# A nanobody against an Acidianus FAD-binding protein

The target is an FAD-binding FR-type domain-containing protein from Acidianus.

Target sequence: MDAKILSIDKVGDKLIMKLDTKLNFKPGNTIDVIFDNDKRTFSIASSPFEDFLMFATKIRNSAFKQRLSTLKPGDKLSFEGPFEDEFVIKDSDEYVFITKGIGITPIRSMILYLLKDKPKSKIILFYEPDDDGTILFKEDLEKVAKFEKPSADELRPYQDALFYISGMPTNTKEYAKLALDAGGKTGKIIIEPFSGYP

Starting nanobody, numbered sequentially: QVQLQESGGGLVQPGGSLTLSCAASGYFLILSIVGWFRQAPGKENEGVAAIDGGDGSTTYADSVKGRFTISRDNAKDTVYLRMNSLKPEDTAIYYCASKFISYGRNGPFKYWGQGTQVTVSS

Structure prediction before any mutation:
């Protein structure tokens, strides 16, 4: 599939790209962005209710990421998807999201969907800023977000919630330990460790 | 990165014993199901044993029941496969693999190790 780029925003070392297309997908789904025979997988950061398809990535020194950084609004981008894995919304009355940095991408999609589809559910986000201090999508998320790493004490009231944890493996392991220490249940802690691929 | 590393393979006589280890990094075994798989020369990959890191429940292939024991140490993020009464038919590359408990039992194993060779010959 091809789509026109609506916008490209840089926030620190992150690139946020909106595409002029509407895709049928579930929050947590991914796309593969394609240059010739090279491709990279990105979590969809837009909600299914938004009129654009969005993803974000860290800018790295790979040829692929350098090509992305040269694109401008109006250019065309080729992609495949949506692709589904097990990091998807399950039914619950209570959701706790824990992430850092670029790990926010699938979680933004999930939260914006849930706020519209399940307005009576309890939603809290713990979004630790990236190492450079950046916070992506702050205005979209601030009504349910604390922009900090949680403590086990803060998580303890939510021990029966569905926990959604994404980001680099070292961060997701640490956050999962906090959820377990707070009394979270092993079958209700849903983790998507990112590959960290350049 | 999430990584699984097997160790403990080697050469052993028929009737002998080996213990394989699967050490995990970037990953919590208490939240995971870990399996051992093997591939003999010219054969398909087959499941050998699995353990649920959360509740400790185990499963075994019929060919290894009573001879192999899978166990875990969640504090070390390590799973063990104790192999007793080894037979030449047990000769294979042994792989550990894992998936999250929250993904359910029907999901595929997502993370795989590089493998360790076990050779049973006189």
């Amino acid at each position: 599939m091809d789509a026109k780029i609506l916008s490209i925003d840089k926030v620190g070392d992150k690139l946020i790209m909106k595409l002029d297309t509407k895709l049928n997908f579930k929050p947590g789904n991914t796309i593969d962005v394609i240059f010739d025979n090279d491709k990279r997988t990105f979590s969809i950061a837009s909600s299914p209710f938004e009129d654009f398809l969005m993803f974000a990535t860290k800018i790295r020194n790979s040829a692929f990421k350098q090509r992305l950084s040269t694109l401008k609004p109006g250019d065309k981008l080729s992609f495949e998807g949506p692709f589904e894995d097990e990091f998807v919304i399950k039914d619950s009355d209570e959701y706790v999201f824990i992430t850092k940095g670029i790990g926010i991408t699938p979680i933004r999609s999930m939260i914006l969907y849930l706020l519209k589809d399940k307005p009576k559910s309890k939603i809290i986000l713990f979004y630790e800023p990236d190492d450079d201090g950046t916070i992506l999508f702050k205005e979209d998320l601030e009504k349910v977000a604390k922009f900090e790493k949680p403590s086990a004490d803060e998580l303890r009231p939510y021990q029966d919630a569905l926990f959604y944890i994404s980001g680099m493996p070292t961060n997701t392991k640490e956050y999962a330990k906090l959820a377990l220490d707070a009394g979270g249940k092993t079958g209700k802690i849903i983790i998507e460790p990112f590959s960290g691929y350049p | 990165q999430v990584q699984l590393q097997e160790s403990g393979g080697g050469l052993v006589q028929p009737g002998g014993s080996l213990t394989l280890s699967c050490a995990a990094s970037g990953y919590f075994l208490i939240l995971s199901i870990v399996g051992w798989f093997r591939q003999a020369p010219g054969k398909e990959n087959e499941g050998v044993a699995a353990i649920d890191g959360g509740d400790g429940s185990t499963t075994y292939a019929d060919s290894v029941k009573g001879r192999f024991t899978i166990s875990r140490d969640n504090a070390k993020d390590t799973v063990y496969l104790r192999m007793n009464s080894l037979k030449p038919e047990d000769t294979a590359i042994y792989y550990c693999a894992s998936k999250f408990i929250s993904y359910g039992r029907n999901g595929p194993f997502k993370y795989w190790g590089q493998g360790t060779q076990v050779t049973v010959s006189s």

All structures and binding changes described here are computational predictions, not experimental observations.

## CDR3, CDR1 and the target's strand and helix

Trial 1 makes the binder mutations S102A and K110R. Ser102 lies against target Gly187 and Ile190 and hydrogen-bonds to Lys90 and the Ile189 backbone, while binder Lys110 forms salt bridges with target Asp85 and Glu192. Predicted binding is essentially unchanged, so the starting design remains the incumbent, the best so far. Arginine preserves the salt bridges. Alanine keeps its backbone bond to Lys90 but loses the Ile189 bond, suggesting that the serine hydroxyl is dispensable.

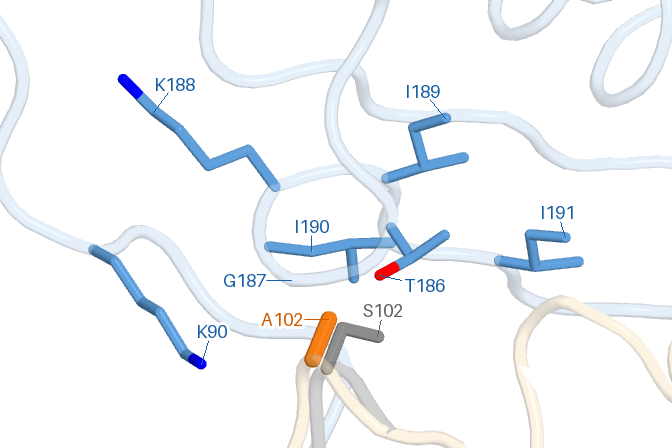
S102A near target Lys90 and Ile189, with the old side chain gray, the new one orange and target residues blue. Here and below, any dashes link polar atoms that lie close in one sampled model; the text goes by what most predictions agree on, which may be fewer bonds.

Trial 2 combines F28Y, I101Q and Y103T. Binder Phe28 rests on the target helix at Lys173, Ala176, Lys177 and Leu180. Ile101 grazes target Thr186, and Tyr103 contacts target Glu86 and hydrogen-bonds to the Ile191 backbone. The design ranks worse. Gln101 gains a hydrogen bond to Thr186, but Thr103 loses the Ile191 bond and Tyr28 leaves Ala176 and Leu180. That nonpolar patch may be a poor home for a hydroxyl.

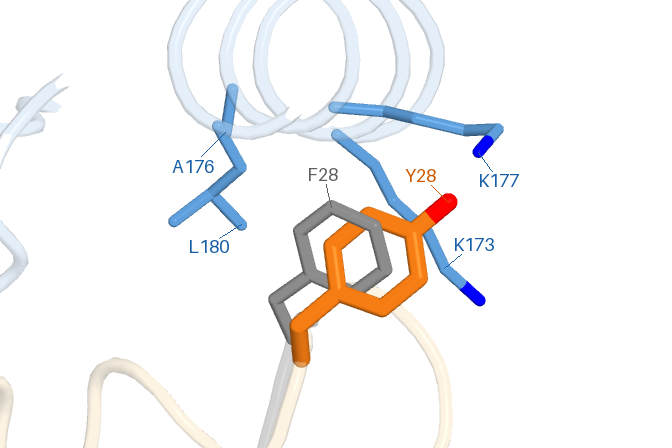
F28Y beside target Lys173, Ala176, Lys177 and Leu180.

Trial 3 pairs F100Q with S102A. Binder Phe100 covers Ile191 and Pro193 on the target strand, and Ser102 bonds to target Lys90 and Ile189. Predicted binding is stronger, and both mutations enter the incumbent. Gln100 lies against Ile191 and hydrogen-bonds to its backbone, while binder Tyr103 gives up that bond and reaches target Ile190. Since S102A was part of a neutral pair earlier, glutamine's amide is a plausible contributor, though it is not tested alone.

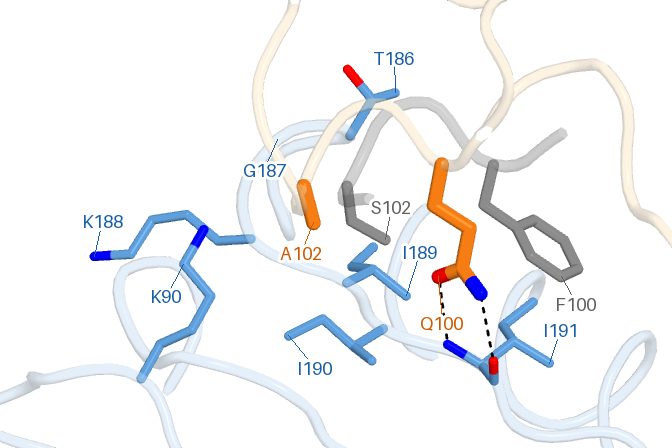
S102A and F100Q along target Lys90 and Thr186 through Ile191.

Trial 4 introduces F28L, S32F and F109Y. Binder Phe28 now touches target Lys173, Ala176 and Lys177; Ser32 and Phe109 have no lasting target contact. The result is superior by the score and becomes the incumbent. Leu28 keeps the helix contacts, Phe32 reaches target Ile191, and Tyr109 stays clear. Binder Val2 also meets target Pro169. Covering the hydrophobic Ile191 may explain part of the gain.

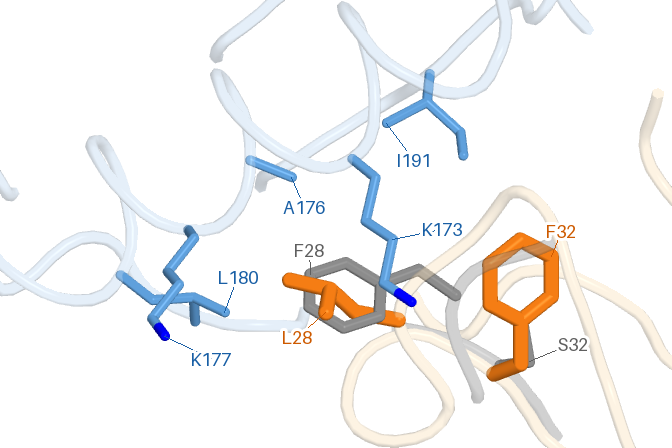
F28L and S32F with target Lys173, Ala176, Lys177 and Ile191.

Trial 5 makes G53A, Y103L and R105P. Of these binder positions, only Tyr103 engages the target, touching Glu86 and Ile190 and now hydrogen-bonding to the backbone of Glu86 and Phe87. The design ranks better, and all three mutations carry forward. Leu103 retains the packing without the hydrogen bonds, so nonpolar fit may matter more here. Ala53 and Pro105 make no stable contact, and any contribution might come through loop shape.

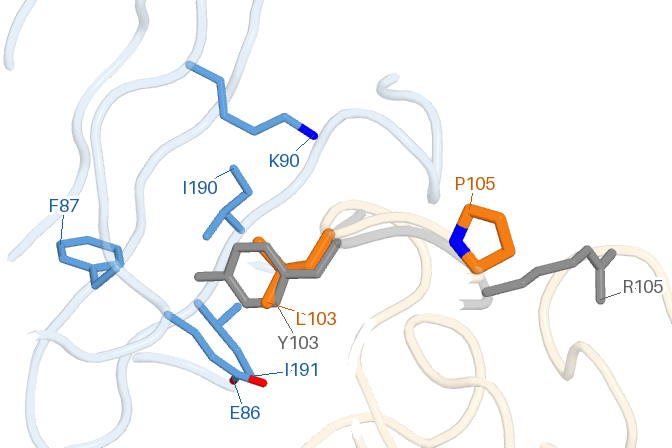
Y103L and R105P with target Glu86, Phe87 and Ile190.

## The target's Thr186 loop and Ile190

Trial 6 tests I30N, I101V and A102P. Both binder isoleucines lean on target Thr186, while Ala102 touches target Gly187 and Lys188 and bonds through its backbone to Lys90. Predicted binding is far weaker. Asn30 and Val101 only brush Thr186. Pro102 keeps the Lys90 bond and meets target Ile190, which binder Leu103 loses. Looser packing around Thr186 is a likely cost.

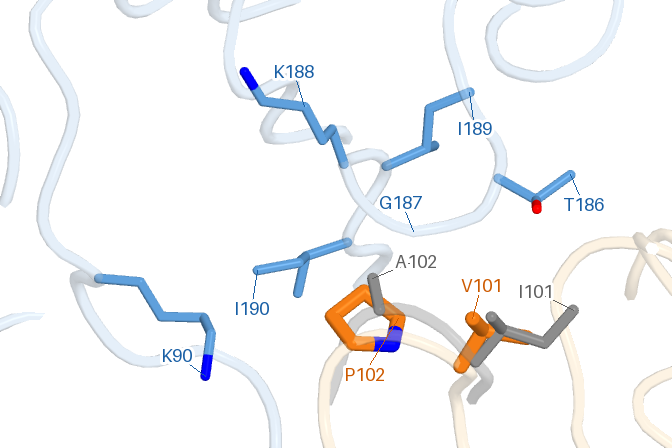
A102P and I101V near target Lys90, Thr186 and Ile190.

Trial 7 brings Y27H, A102F and L103I. Binder Tyr27 skims target Lys173 and Ile191, Ala102 sits on target Gly187 and Lys188, and Leu103 spans target Glu86 and Ile190. This variant is inferior by the score. His27 gains a backbone hydrogen bond to Lys173, and Phe102 spreads over the strand and target Tyr164, but Ile103 misses Ile190. The added contacts apparently do not replace the fit of alanine and leucine.

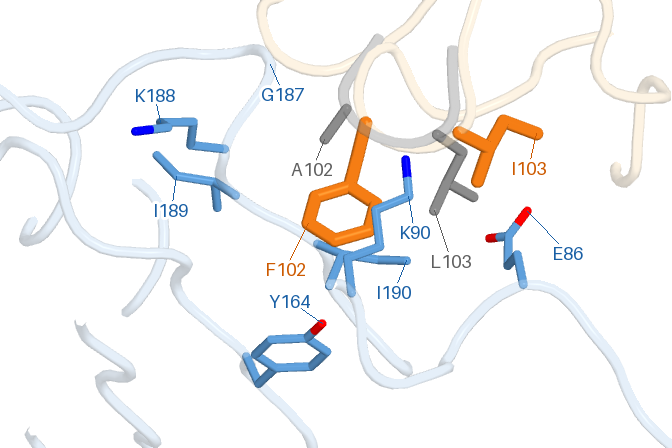
A102F and L103I among target Glu86, Lys90, Tyr164 and Ile190.

## CDR1 and the target helix

Trial 8 applies L28M, A102G and L103T. Binder Leu28 lies on the target helix, Ala102 on the Thr186 loop, and Leu103 on target Glu86 and Ile190. It ranks worse than the incumbent. Met28 extends to target Leu180, but Gly102 retains only its backbone bond and Thr103 loses Ile190. Trimming nonpolar surface from CDR3 probably outweighs any gain on the helix.

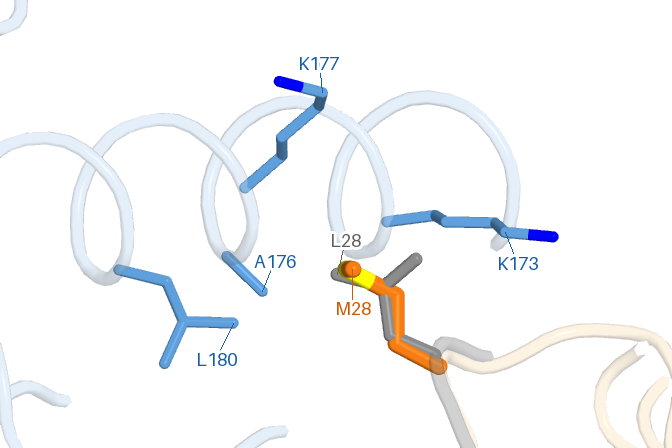
L28M against target Lys173, Ala176, Lys177 and Leu180.

Trial 9 combines G26R, L28W and G54F. Binder Gly26 grazes target Pro169 and Thr172, Leu28 contacts target Lys173, Ala176 and Lys177, and Gly54 grazes target Thr186. The design ranks far worse. Arg26 now lies on Pro169 and target Ser195, Trp28 adds target Leu180, and Phe54 covers Thr186. However, binder Val2, Leu31 and Leu103 lose target Pro193, Leu180 and Ile190, respectively, suggesting that the bulk displaces existing packing.

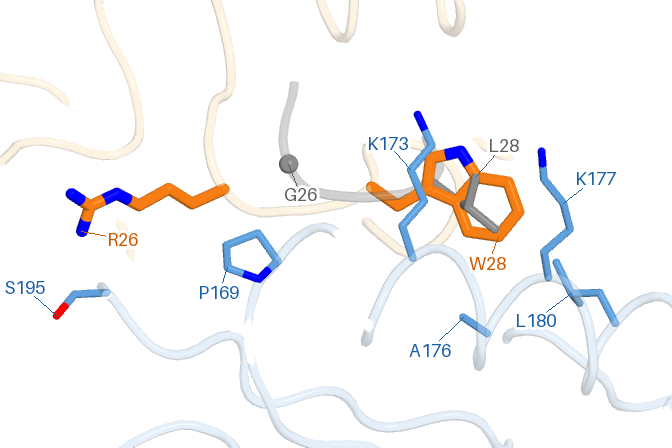
L28W and G26R with target Pro169, Lys173, Leu180 and Ser195.

## Around target Thr186 and Ile191

Trial 10 makes I30S and F32V, where binder Ile30 rests on target Thr186 and Phe32 on target Ile191. Predicted binding weakens. Ser30 makes only glancing contact and Val32 no longer holds Ile191, so both side chains seem too short.

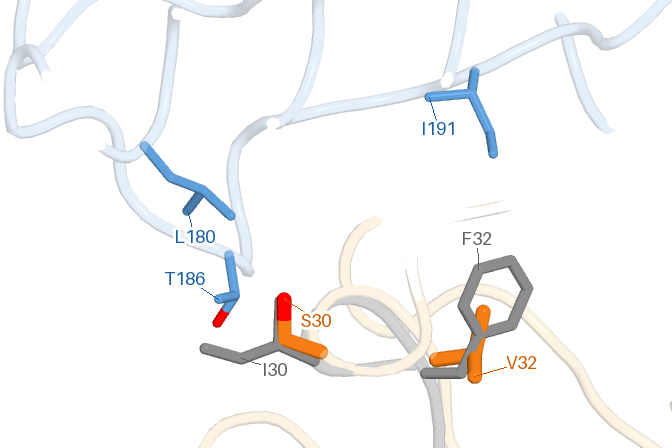
I30S and F32V facing target Leu180, Thr186 and Ile191.

In trial 11, I30H and I101Y replace the binder isoleucines that contact target Thr186. The result is far inferior by the score. Both rings still touch Thr186, with His30 adding target Leu180 and Tyr101 adding target Gly187. The contacts do not explain so large a drop.

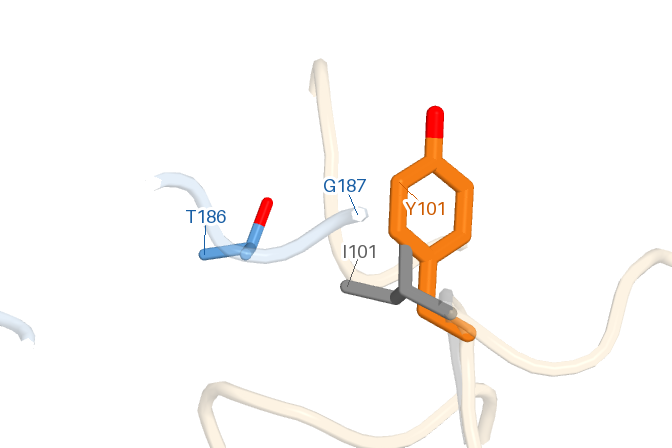
I101Y beside target Thr186 and Gly187.

Trial 12 tests Y27G, I101L and L103I. Binder Tyr27 lightly touches target Lys173 and Ile191, Ile101 meets target Thr186, and Leu103 meets target Glu86 and Ile190. The combination ranks worse. Leu101 keeps Thr186, but Ile103 again loses Ile190, perhaps because it branches closer to the backbone than leucine. The salt bridge from binder Lys110 to target Asp85 also disappears.

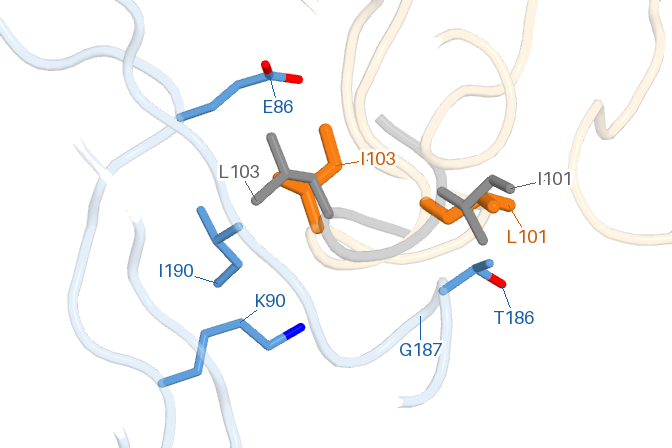
L103I and I101L near target Glu86, Thr186 and Ile190.

Trial 13 pairs F32M with A102Y. Binder Phe32 covers target Ile191, and Ala102 adjoins target Gly187 and Lys188. Weaker binding is predicted. Met32 keeps Ile191, while Tyr102 hydrogen-bonds to the target's Glu86 backbone and lies on Ile190. Binder Leu103 loses Ile190, as in trial 6, so a larger residue at 102 may compete with its neighbor.

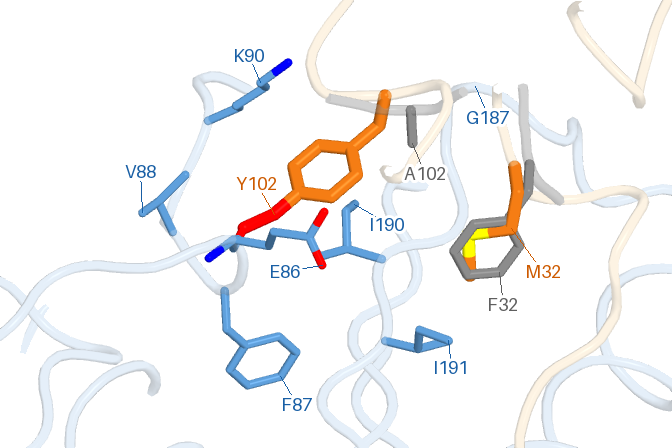
A102Y and F32M with target Glu86, Lys90, Ile190 and Ile191.

## Across the target face, from Leu180 to Glu86

Trial 14 introduces L28F, L103G and P108K. Binder Leu28 sits on the target helix, Leu103 touches target Glu86 and Ile190, and Pro108 just reaches Glu86. By the score, the variant is inferior. Phe28 adds target Leu180 and Lys108 remains marginal, while Gly103 gives up leucine's packing, the likeliest cost.

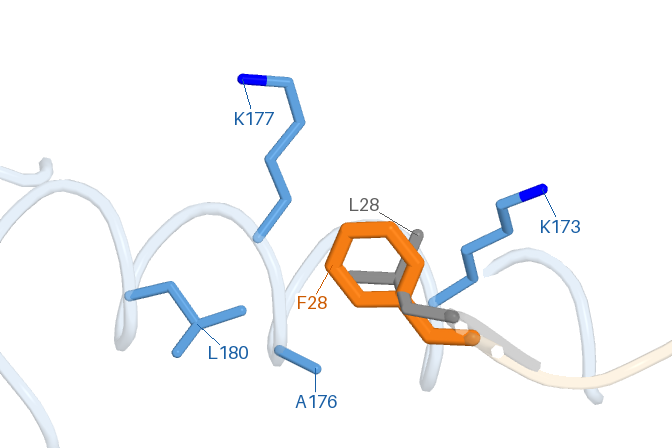
L28F alongside target Lys173, Ala176, Lys177 and Leu180.

Trial 15 makes I30P, F32L and A102G, at binder residues that lie on target Thr186, Ile191 and the Gly187–Lys188 pair, respectively. Predicted binding is much weaker. Pro30 scarcely reaches Thr186, Leu32 loses Ile191, and Gly102 keeps only its backbone bond. Binder Tyr27 settles onto target Ile191 and Pro193, but apparently cannot offset these losses.

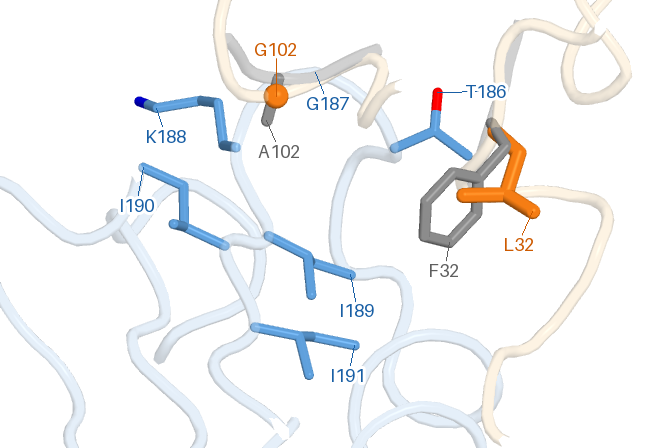
A102G and F32L along target Thr186 through Ile191.

Trial 16 applies G26E, L31I and G54V. Binder Leu31 nestles among target Leu180, Thr186 and Ile189, while both glycines only skim the target. The design ranks worse. Ile31 keeps the same partners, Glu26 meets target Pro169, and Val54 stays peripheral. The cost may be indirect, since binder Asp77 loses its salt bridge to target Lys173 and binder Ile101 shifts from Thr186 to Gly187.

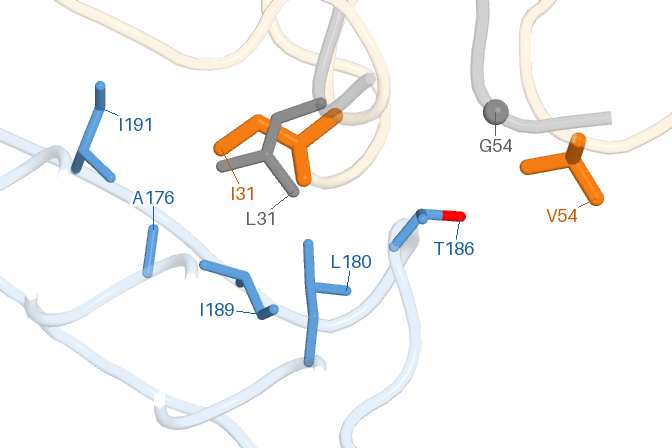
L31I and G54V near target Leu180, Thr186 and Ile189.

Trial 17 combines A102V, L103D and Y111I. Binder Ala102 bonds through its backbone to target Lys90, Leu103 contacts target Glu86 and Ile190, and Tyr111 grazes target Pro193. Predicted binding is weaker than the incumbent's. Asp103 forms a salt bridge with Lys90 but loses Ile190, Val102 loses the backbone bond, and Ile111 is out of contact. Placing a carboxylate beside the acidic Glu86 may add a penalty.

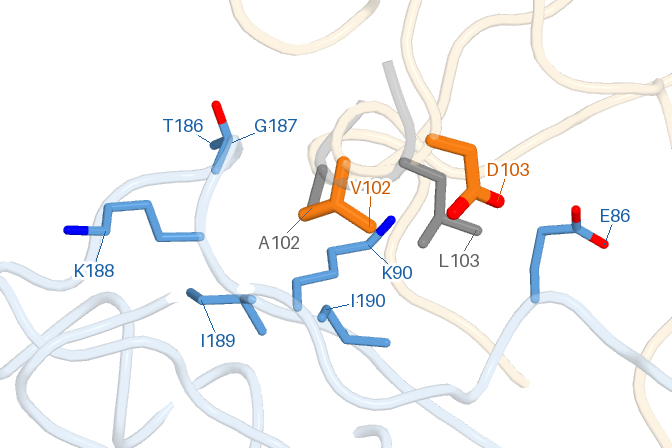
A102V and L103D beside target Glu86, Lys90 and Ile190.

## The whole interface

The best design is the incumbent from trial 5, which ranks far better than the start. It carries F28L, S32F, G53A, F100Q, S102A, Y103L, R105P and F109Y.

Final sequence: QVQLQESGGGLVQPGGSLTLSCAASGYLLILFIVGWFRQAPGKENEGVAAIDAGDGSTTYADSVKGRFTISRDNAKDTVYLRMNSLKPEDTAIYYCASKQIALGPNGPYKYWGQGTQVTVSS

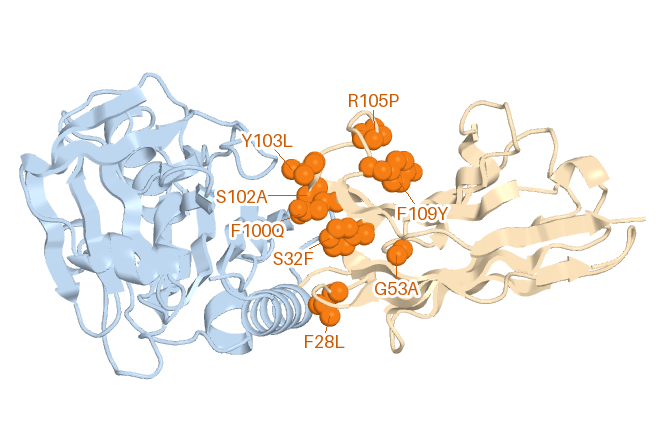
The final complex, with the target pale blue, the binder pale orange and side chains that differ from the start as orange spheres.

The predictions favor closely fitted nonpolar side chains supported by a few polar anchors, although grouped mutations make each positional preference an inference. In CDR1, they favor Leu28 on the target helix, Leu31 among target Leu180, Thr186 and Ile189, and aromatic Phe32 over target Ile191. Binder Ile30 and Ile101 supply aliphatic packing on target Thr186.

In CDR3, they favor the Gln100 amide at the target's Ile191 backbone, a small Ala102 whose backbone bonds to target Lys90, and Leu103 reaching target Glu86 and Ile190. Salt bridges join binder Lys110 to target Asp85 and Glu86, and binder Asp77 to target Lys173, while binder Val2 rests on target Pro193.

The predictions disfavor designs that swap out the isoleucines at 30 and 101, shrink Phe32, put glycine or a residue bulkier than serine at 102, or use short or beta-branched residues at 103. They also argue against adding bulk that wins new contacts at the expense of established ones.